Mutating a nanobody against a helix-turn-helix protein

The starting design is a nanobody modelled on a helix-turn-helix domain-containing protein.

Target sequence: MSKQDLLSLEQDLRLSSQKGIQGSTLPFFENQLFSYKEAARYLSISEVYLRRLKRQGKIPFVRMGRRGVRFRLSSLDSWVEEREVK

Starting nanobody: QVQLQESGGGLVQAGGSLRLSCAASGNLGSLNIMGWYRQAPGKEREFVASILTDDNTEYADSVKGRFTISRDNAKNTVYLQMNSLKPEDTAVYYCAVLNLSPGYPGGRYGYWGQGTQVTVSS

Backbone model:
């Protein structure tokens, strides 16, 4: 395994542990649910833009009862990752 | 860097209560989750509770209704009120903080405290 492979693996493990992959060694917050305000702050976008994304069906969310909307941290991470231009 | 200092552990009879505290120093970022894990001898470290805001907390099923997490943002301190303690709650309890500040993808960093022993006798 080259140095480049080891560094890449280290980055993947760090990302994986922060995205809520199951495991005893992973960060404990994988299932954390965020409000609009918290999610917008996490994504570094305006709350207005986040509400538009949700309205347009362009971002994953969790329905909480009849009116509640929450955003799961791991789903936001996956959403960001899918939008990365490579 | 961030340093975490736990306190409040000890020996208690089953049915009793303890309150754990964890003071964080250094830069936690503007968005962070604080929480608690525990590890009993011979077992993997397991999640106990986490808090982002007063209205955004999570608990492991095994502690719901008995444990309450809270935080004081002015002091950068997280608390775990443990009531109705059982022998199976015996473990080293670790404070943890996850900095969620935006910017670097995958740049979130978790910090662990040194741990505090909680022993519940039957």
């Amino acid at each position: 395994m080259s140095k480049q492979d080891l560094l890449s693996l280290e980055q993947d493990l760090r990302l994986s542990s922060q995205k809520g992959i199951q495991g005893s060694t992973l960060p404990f917050f994988e299932n954390q649910l965020f409000s609009y305000k918290e999610a917008a702050r996490y994504l570094s976008i305006s709350e207005v833009y986040l509400r538009r994304l949700k309205r347009q069906g362009k971002i994953p969310f969790v329905r909480m009862g009849r009116r509640g909307v929450r955003f799961r941290l791991s789903s936001l991470d996956s959403w960001v990752e899918e939008r990365e231009v490579k | 860097q961030v340093q975490l200092q736990e306190s409040g552990g000890g020996l208690v009879q089953a049915g009793g209560s303890l309150r754990l505290s964890c003071a964080a120093s250094g830069n936690l970022g503007s968005l962070n989750i604080m929480g608690w894990y525990r590890q009993a001898p011979g077992k993997e470290r397991e999640f106990v509770a986490s808090i982002l805001t007063d209205d955004n907390t999570e608990y492991a099923d095994s502690v719901k209704g008995r444990f309450t997490i809270s935080r004081d943002n002015a002091k950068n301190t997280v608390y775990l009120q443990m009531n109705s303690l059982k022998p199976e709650d015996t473990a080293v309890y670790y404070c943890a903080v996850l900095n969620l500040s935006p910017g670097y993808p995958g740049g979130r960093y978790g910090y662990w405290g040194q741990g505090t022993q909680v022993t519940v006798s039957s």

Residues are numbered sequentially along each chain, without an antibody numbering scheme. All structures here are computed, so every effect on binding is a prediction, not a measurement.

The nanobody sits across a target loop and the neighboring helix. In the loop, target F28 meets framework residues Y37 and F47, while target F29 lies against binder I33, S50 and L98. CDR2 hydrogen-bonds to target Q32 and E38 and rests its L52 on target F34 and E38. Along the helix, binder L31 covers target R41 and Y42. From CDR3, L100 and R108 also reach target Y42, and R108 forms a salt bridge with target D77.

Each variant carries one nanobody mutation and is compared with the parent, the best design up to that point.

1. Is the P102L variant predicted to bind the target more or less avidly than the parent? About equally. Neither proline nor leucine at this CDR3 position keeps a steady contact with the target, so the new hydrophobic side chain has no obvious partner. The pose shifts and binder A96 settles against target F29, without a clear benefit. The starting design remains the parent.

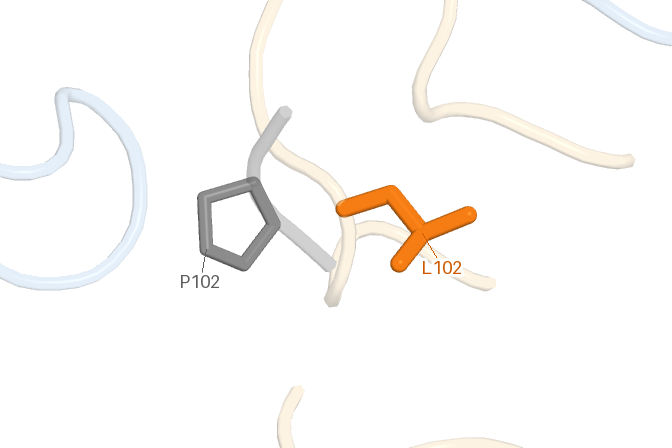
P102L, with the old binder laid onto the new pose, shows the old side chain in gray and the new one in orange, while target residues, blue in these close-ups, are too distant to be drawn. Throughout, dashed lines are the polar contacts of just the one model drawn; the description keeps to bonds found in a majority of the models.

2. Would A96W strengthen the nanobody's grip? No, the predicted grip is far weaker. In the parent, this CDR3 alanine just grazes target F29. Tryptophan could in principle stack with a phenylalanine, but the variant has no reliable pose. A likely explanation is that the large ring does not fit where a methyl group did. A96 stays.

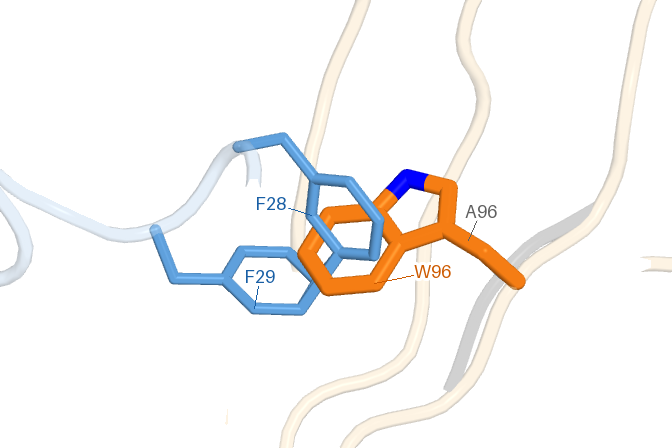
A96W beside target F28 and F29, with the variant laid onto the parent's pose.

3. Does the N56I variant bind less well than the parent? No, it is predicted to bind better. The CDR2 asparagine hydrogen-bonds to target Q32, E38 and the backbone of L33. Isoleucine keeps only the bond from its own backbone to target Q32, and instead packs against target L33, F34 and S35. This stretch seems to reward nonpolar coverage more than the lost bonds. The pose also shifts: binder L31 reaches target E38, L52 reaches target Q32, and Y37 bonds to the backbone of target F29, while F47 leaves target F28. This variant becomes the parent.

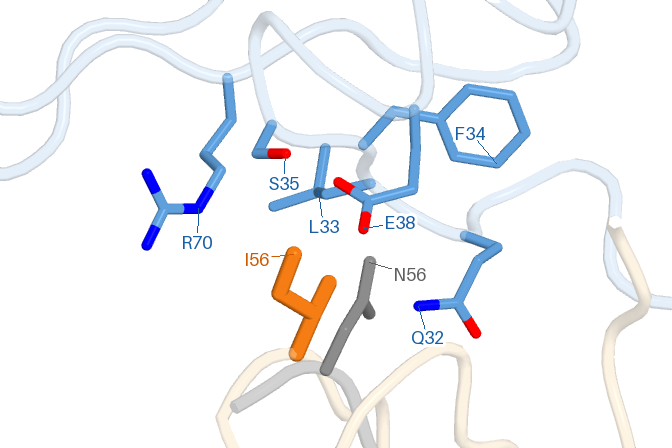
N56I among target Q32, L33, F34, S35, E38 and R70.

4. What happens to binding when the nanobody carries S30D? It is predicted to deteriorate sharply. In CDR1, a backbone hydrogen bond to target R41 gives way to a salt bridge with the same arginine. Binder Y37 gains contact with target F28, but I56 comes off target L33 and L98 comes off target F28. The charge pair, which must compete with water, may be poor compensation for that lost packing. S30 is kept.

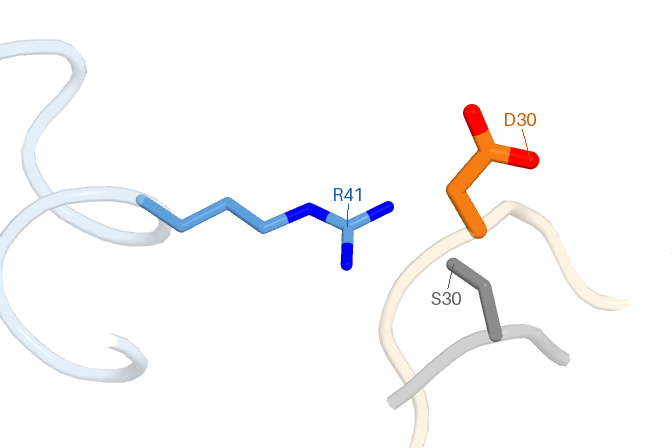
S30D next to target R41.

5. Does binding rise after G35I? No, in the model it falls. The glycine, at the end of CDR1, is in faint contact with target F29. Isoleucine only brushes target Q32, and the nanobody adopts a different pose. Adding a branched side chain where there was none may disturb the original seating while offering little in return. The parent keeps G35.

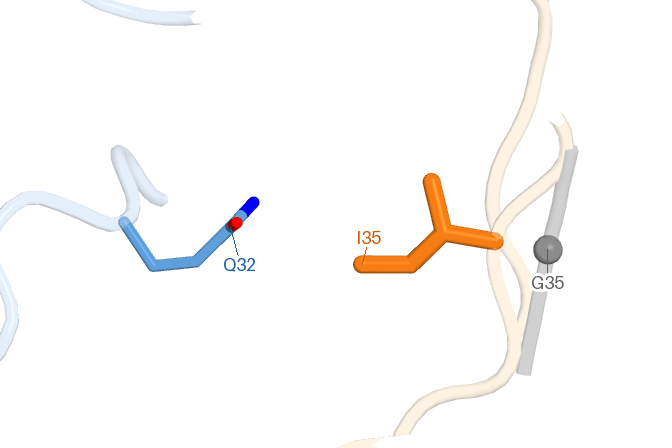
G35I near target Q32, with the old binder laid onto the new pose.

6. Does the Y104R variant hold the target more or less avidly than the parent? Much less avidly, according to the prediction. The CDR3 tyrosine makes only glancing contact with target Y42 and V80, yet with arginine no dependable pose emerges. Such light contacts do not explain so large a drop. The mutation is not carried forward.

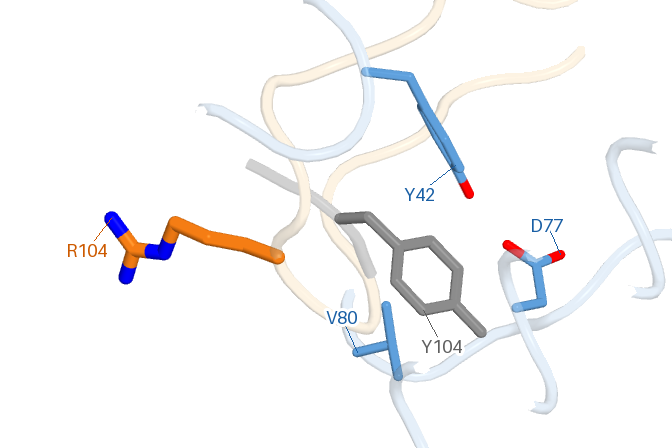
Y104R with target Y42, D77 and V80, the variant laid onto the parent's pose.

7. Would L98A tighten the hold on the target? No, the computed hold is much weaker. This CDR3 leucine lies against both target F28 and F29, whereas alanine reaches only F29. Binder I56 also loses its backbone bond to target Q32 and its packing on target L33. A sizeable hydrophobic side chain here probably fills the space by the aromatic rings and steadies the wider interface. L98 stays.

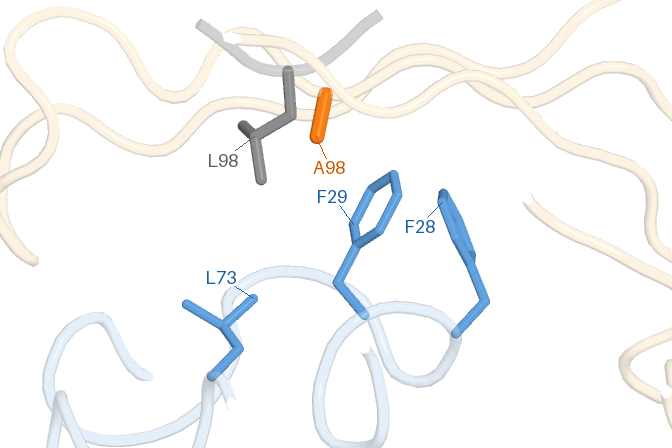
L98A beside target F28, F29 and L73.

8. Does the T53D variant bind less well than the parent? Yes, far less well in the prediction. The CDR2 threonine now only skims target E38, and the aspartate variant yields no trustworthy pose. Placing a negative charge beside that glutamate plausibly causes repulsion, although there are no reliable contacts to confirm it. The parent retains T53.

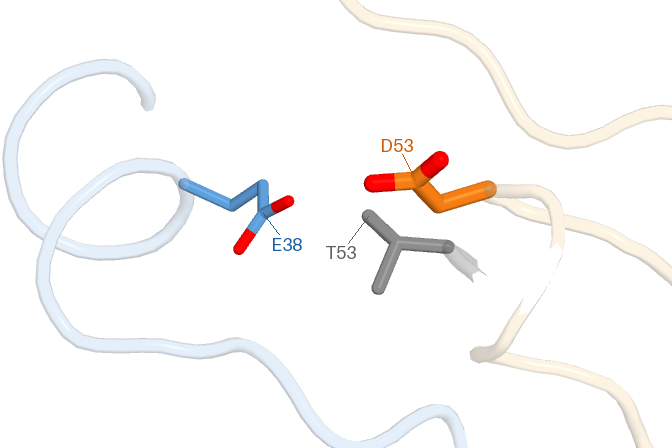
T53D next to target E38.

9. What does L52S do to binding? It is predicted to improve it. The CDR2 leucine presses on target Q32, F34 and E38. Serine gives up Q32, still touches F34 and forms a hydrogen bond to E38. The backbones of binder T53 and D54 now bond to target E38 too, suggesting that a small polar residue lets the loop close around the carboxylate. Elsewhere, binder L100 gains target L73, and S30 loses its backbone bond to target R41. The new parent carries both N56I and L52S.

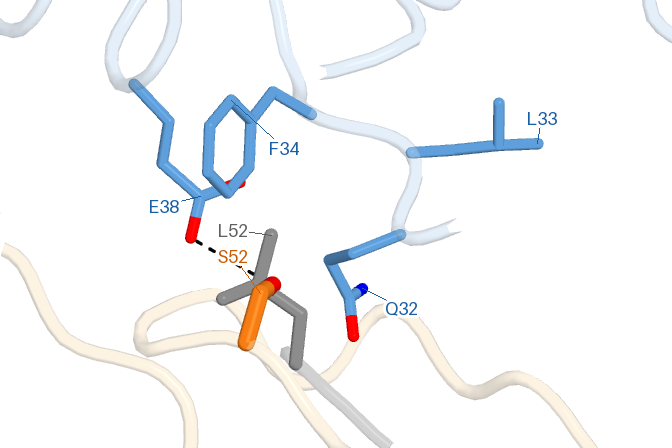
L52S among target Q32, L33, F34 and E38.

10. Does binding rise after S50L? No, the model has it falling steeply. This CDR2 serine touches target F29 and hydrogen-bonds to target Q32. Leucine contacts both but cannot make that bond. The pose shifts: binder F47 moves from target F29 to F28, E58 leaves target L33, and S30 bonds to target R41 through its backbone instead of its side chain. The site appears to need a small polar residue, so S50 stays.

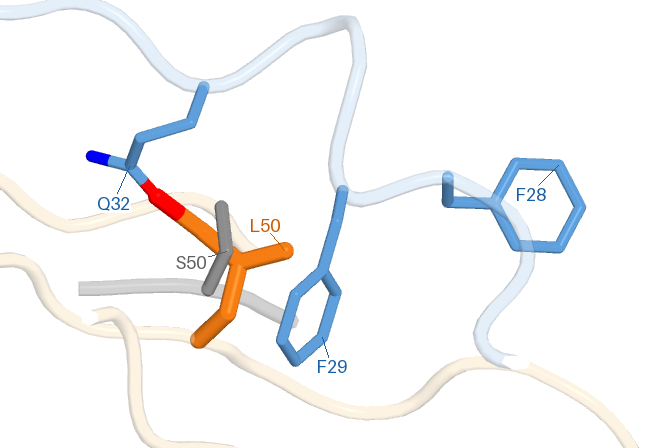
S50L beside target F28, F29 and Q32.

11. Is the L98I variant expected to bind more or less avidly than the parent? About equally. In this parent the leucine contacts target F29, and isoleucine contacts F28 as well. Binder S30 again switches to a backbone bond with target R41. Unlike alanine, isoleucine preserves the hydrophobic bulk, which is probably what matters here. With no clear gain, the parent keeps leucine.

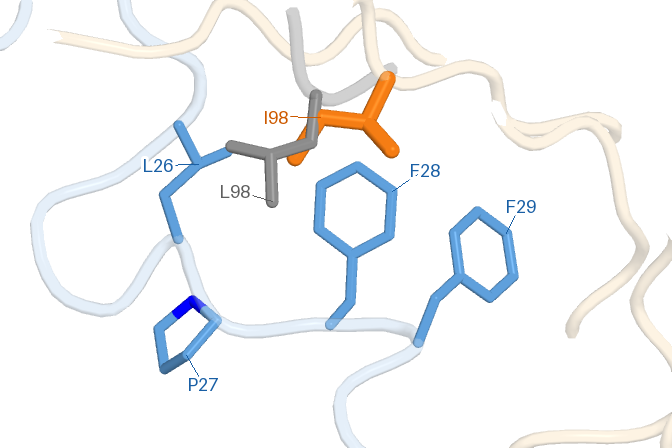
L98I near target L26, P27, F28 and F29.

12. Would G110N strengthen the grip? No, predicted binding stays roughly where it was. The CDR3 glycine forms a backbone-to-backbone hydrogen bond with target I21. Asparagine drops that bond and leans on target F28, which binder A96 now touches too. The gains and the loss seem to offset each other, and the parent is unchanged.

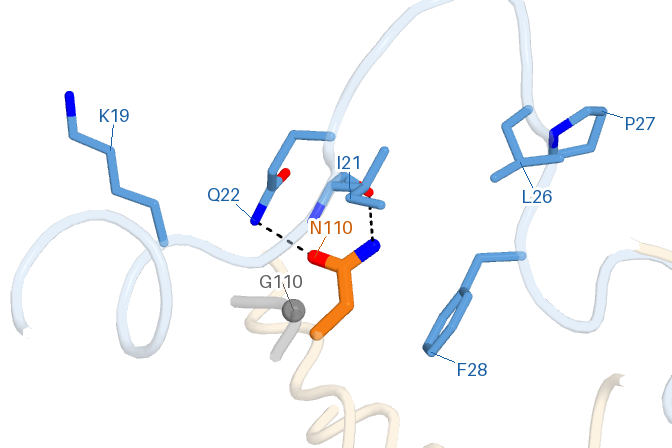
G110N with target K19, I21, Q22, L26, P27 and F28.

13. Made in the parent that carries L52S, does Y104R bind the target less well? No, it is predicted to bind about as well. Neither tyrosine nor arginine has a steady target contact here. Binder R108 picks up target L26, Y109 packs on target G20 and bonds to Q22, and L100 loses target L73. The contrast with variant 6 suggests that a mutation's effect can depend on the rest of the design. Y104 is retained.

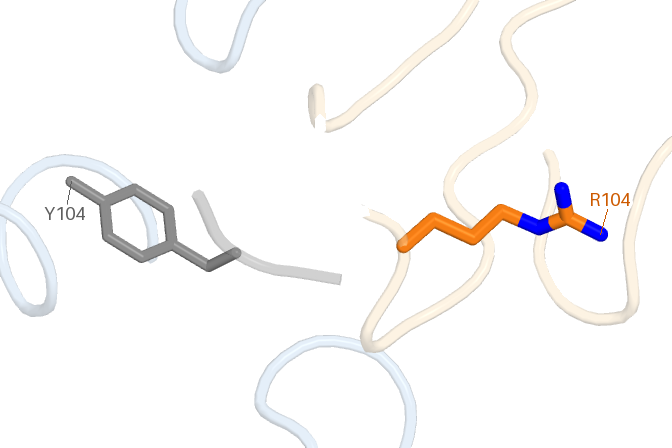
Y104R with the old binder laid onto the new pose and no target residue near enough to draw.

14. What happens to binding with I33M? It deteriorates markedly in the model. Both side chains at this CDR1 position pack against target F29, Q32 and F34. Binder W112 gains target L26, while L31 loses target R41. These changes hardly account for the size of the drop. Perhaps the compact, branched isoleucine fits this spot better than the longer, more flexible methionine. I33 stays.

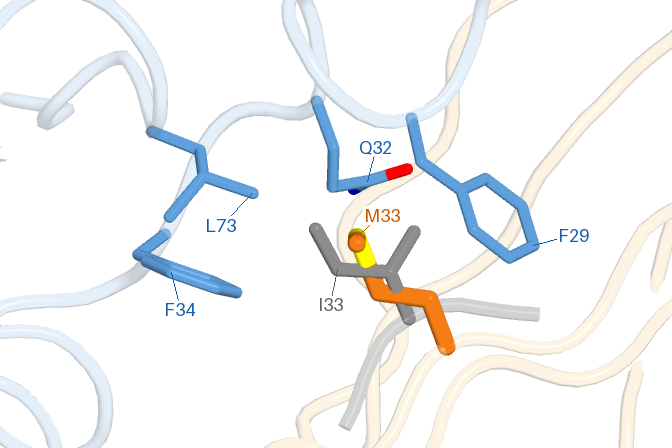
I33M among target F29, Q32, F34 and L73.

15. Does binding rise after R108K? No, the prediction is essentially flat. Lysine at this CDR3 position keeps the hydrogen bond to target Y42 and the salt bridge with target D77, and also packs on Y42. Binder Y37 and A96 gain target F28, while L100 loses target L73. Either long, positive side chain apparently serves, and the parent keeps arginine.

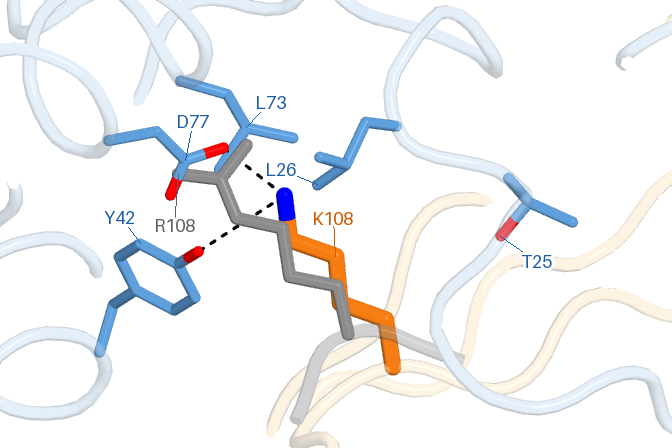
R108K with target T25, L26, Y42, L73 and D77.

16. Does the L31K variant bind more or less avidly than the parent? It is predicted to bind far less avidly. The CDR1 leucine lies across target E38, R41 and Y42, and the lysine variant finds no convincing pose. Although lysine might pair with the glutamate, it probably sacrifices hydrophobic packing and brings a positive charge close to the arginine. L31 is kept.

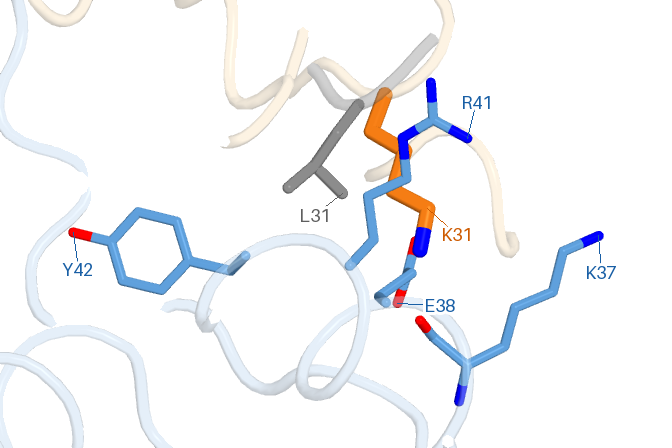
L31K beside target K37, E38, R41 and Y42, with the variant laid onto the parent's pose.

The best design overall carries N56I and L52S. It is predicted to bind far better than the starting nanobody, and its interface is modelled with confidence.

Final nanobody: QVQLQESGGGLVQAGGSLRLSCAASGNLGSLNIMGWYRQAPGKEREFVASISTDDITEYADSVKGRFTISRDNAKNTVYLQMNSLKPEDTAVYYCAVLNLSPGYPGGRYGYWGQGTQVTVSS

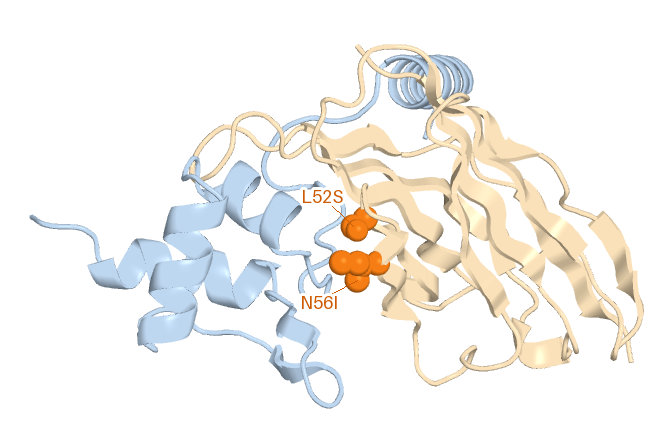
The final complex, with the target in pale blue, the binder in pale orange and the side chains that differ from the start as orange spheres.

The predictions favor a binder that fits closely around target F29, Q32 and F34. That means a branched isoleucine at binder position 33, leucine or isoleucine at 98, and a serine at 50 that can bond to target Q32. Position 56 does better with a hydrophobic side chain lying along target L33 to S35.

Target E38 is best met by neutral hydrogen-bond donors, supplied by S52 and the neighboring CDR2 backbone. Along the same helix, the predictions favor leucine at binder position 31 against target R41 and Y42, with serine at 30. Arginine or lysine at 108 suits target Y42 and D77.

They argue against adding bulk at binder positions 35, 50 and 96, shrinking 98, or putting methionine at 33. They also disfavor new charges at 30, 31 and 53, even where an opposite charge is nearby. Mutations at 102 and 104, which have little or no target contact, bring no predicted gain.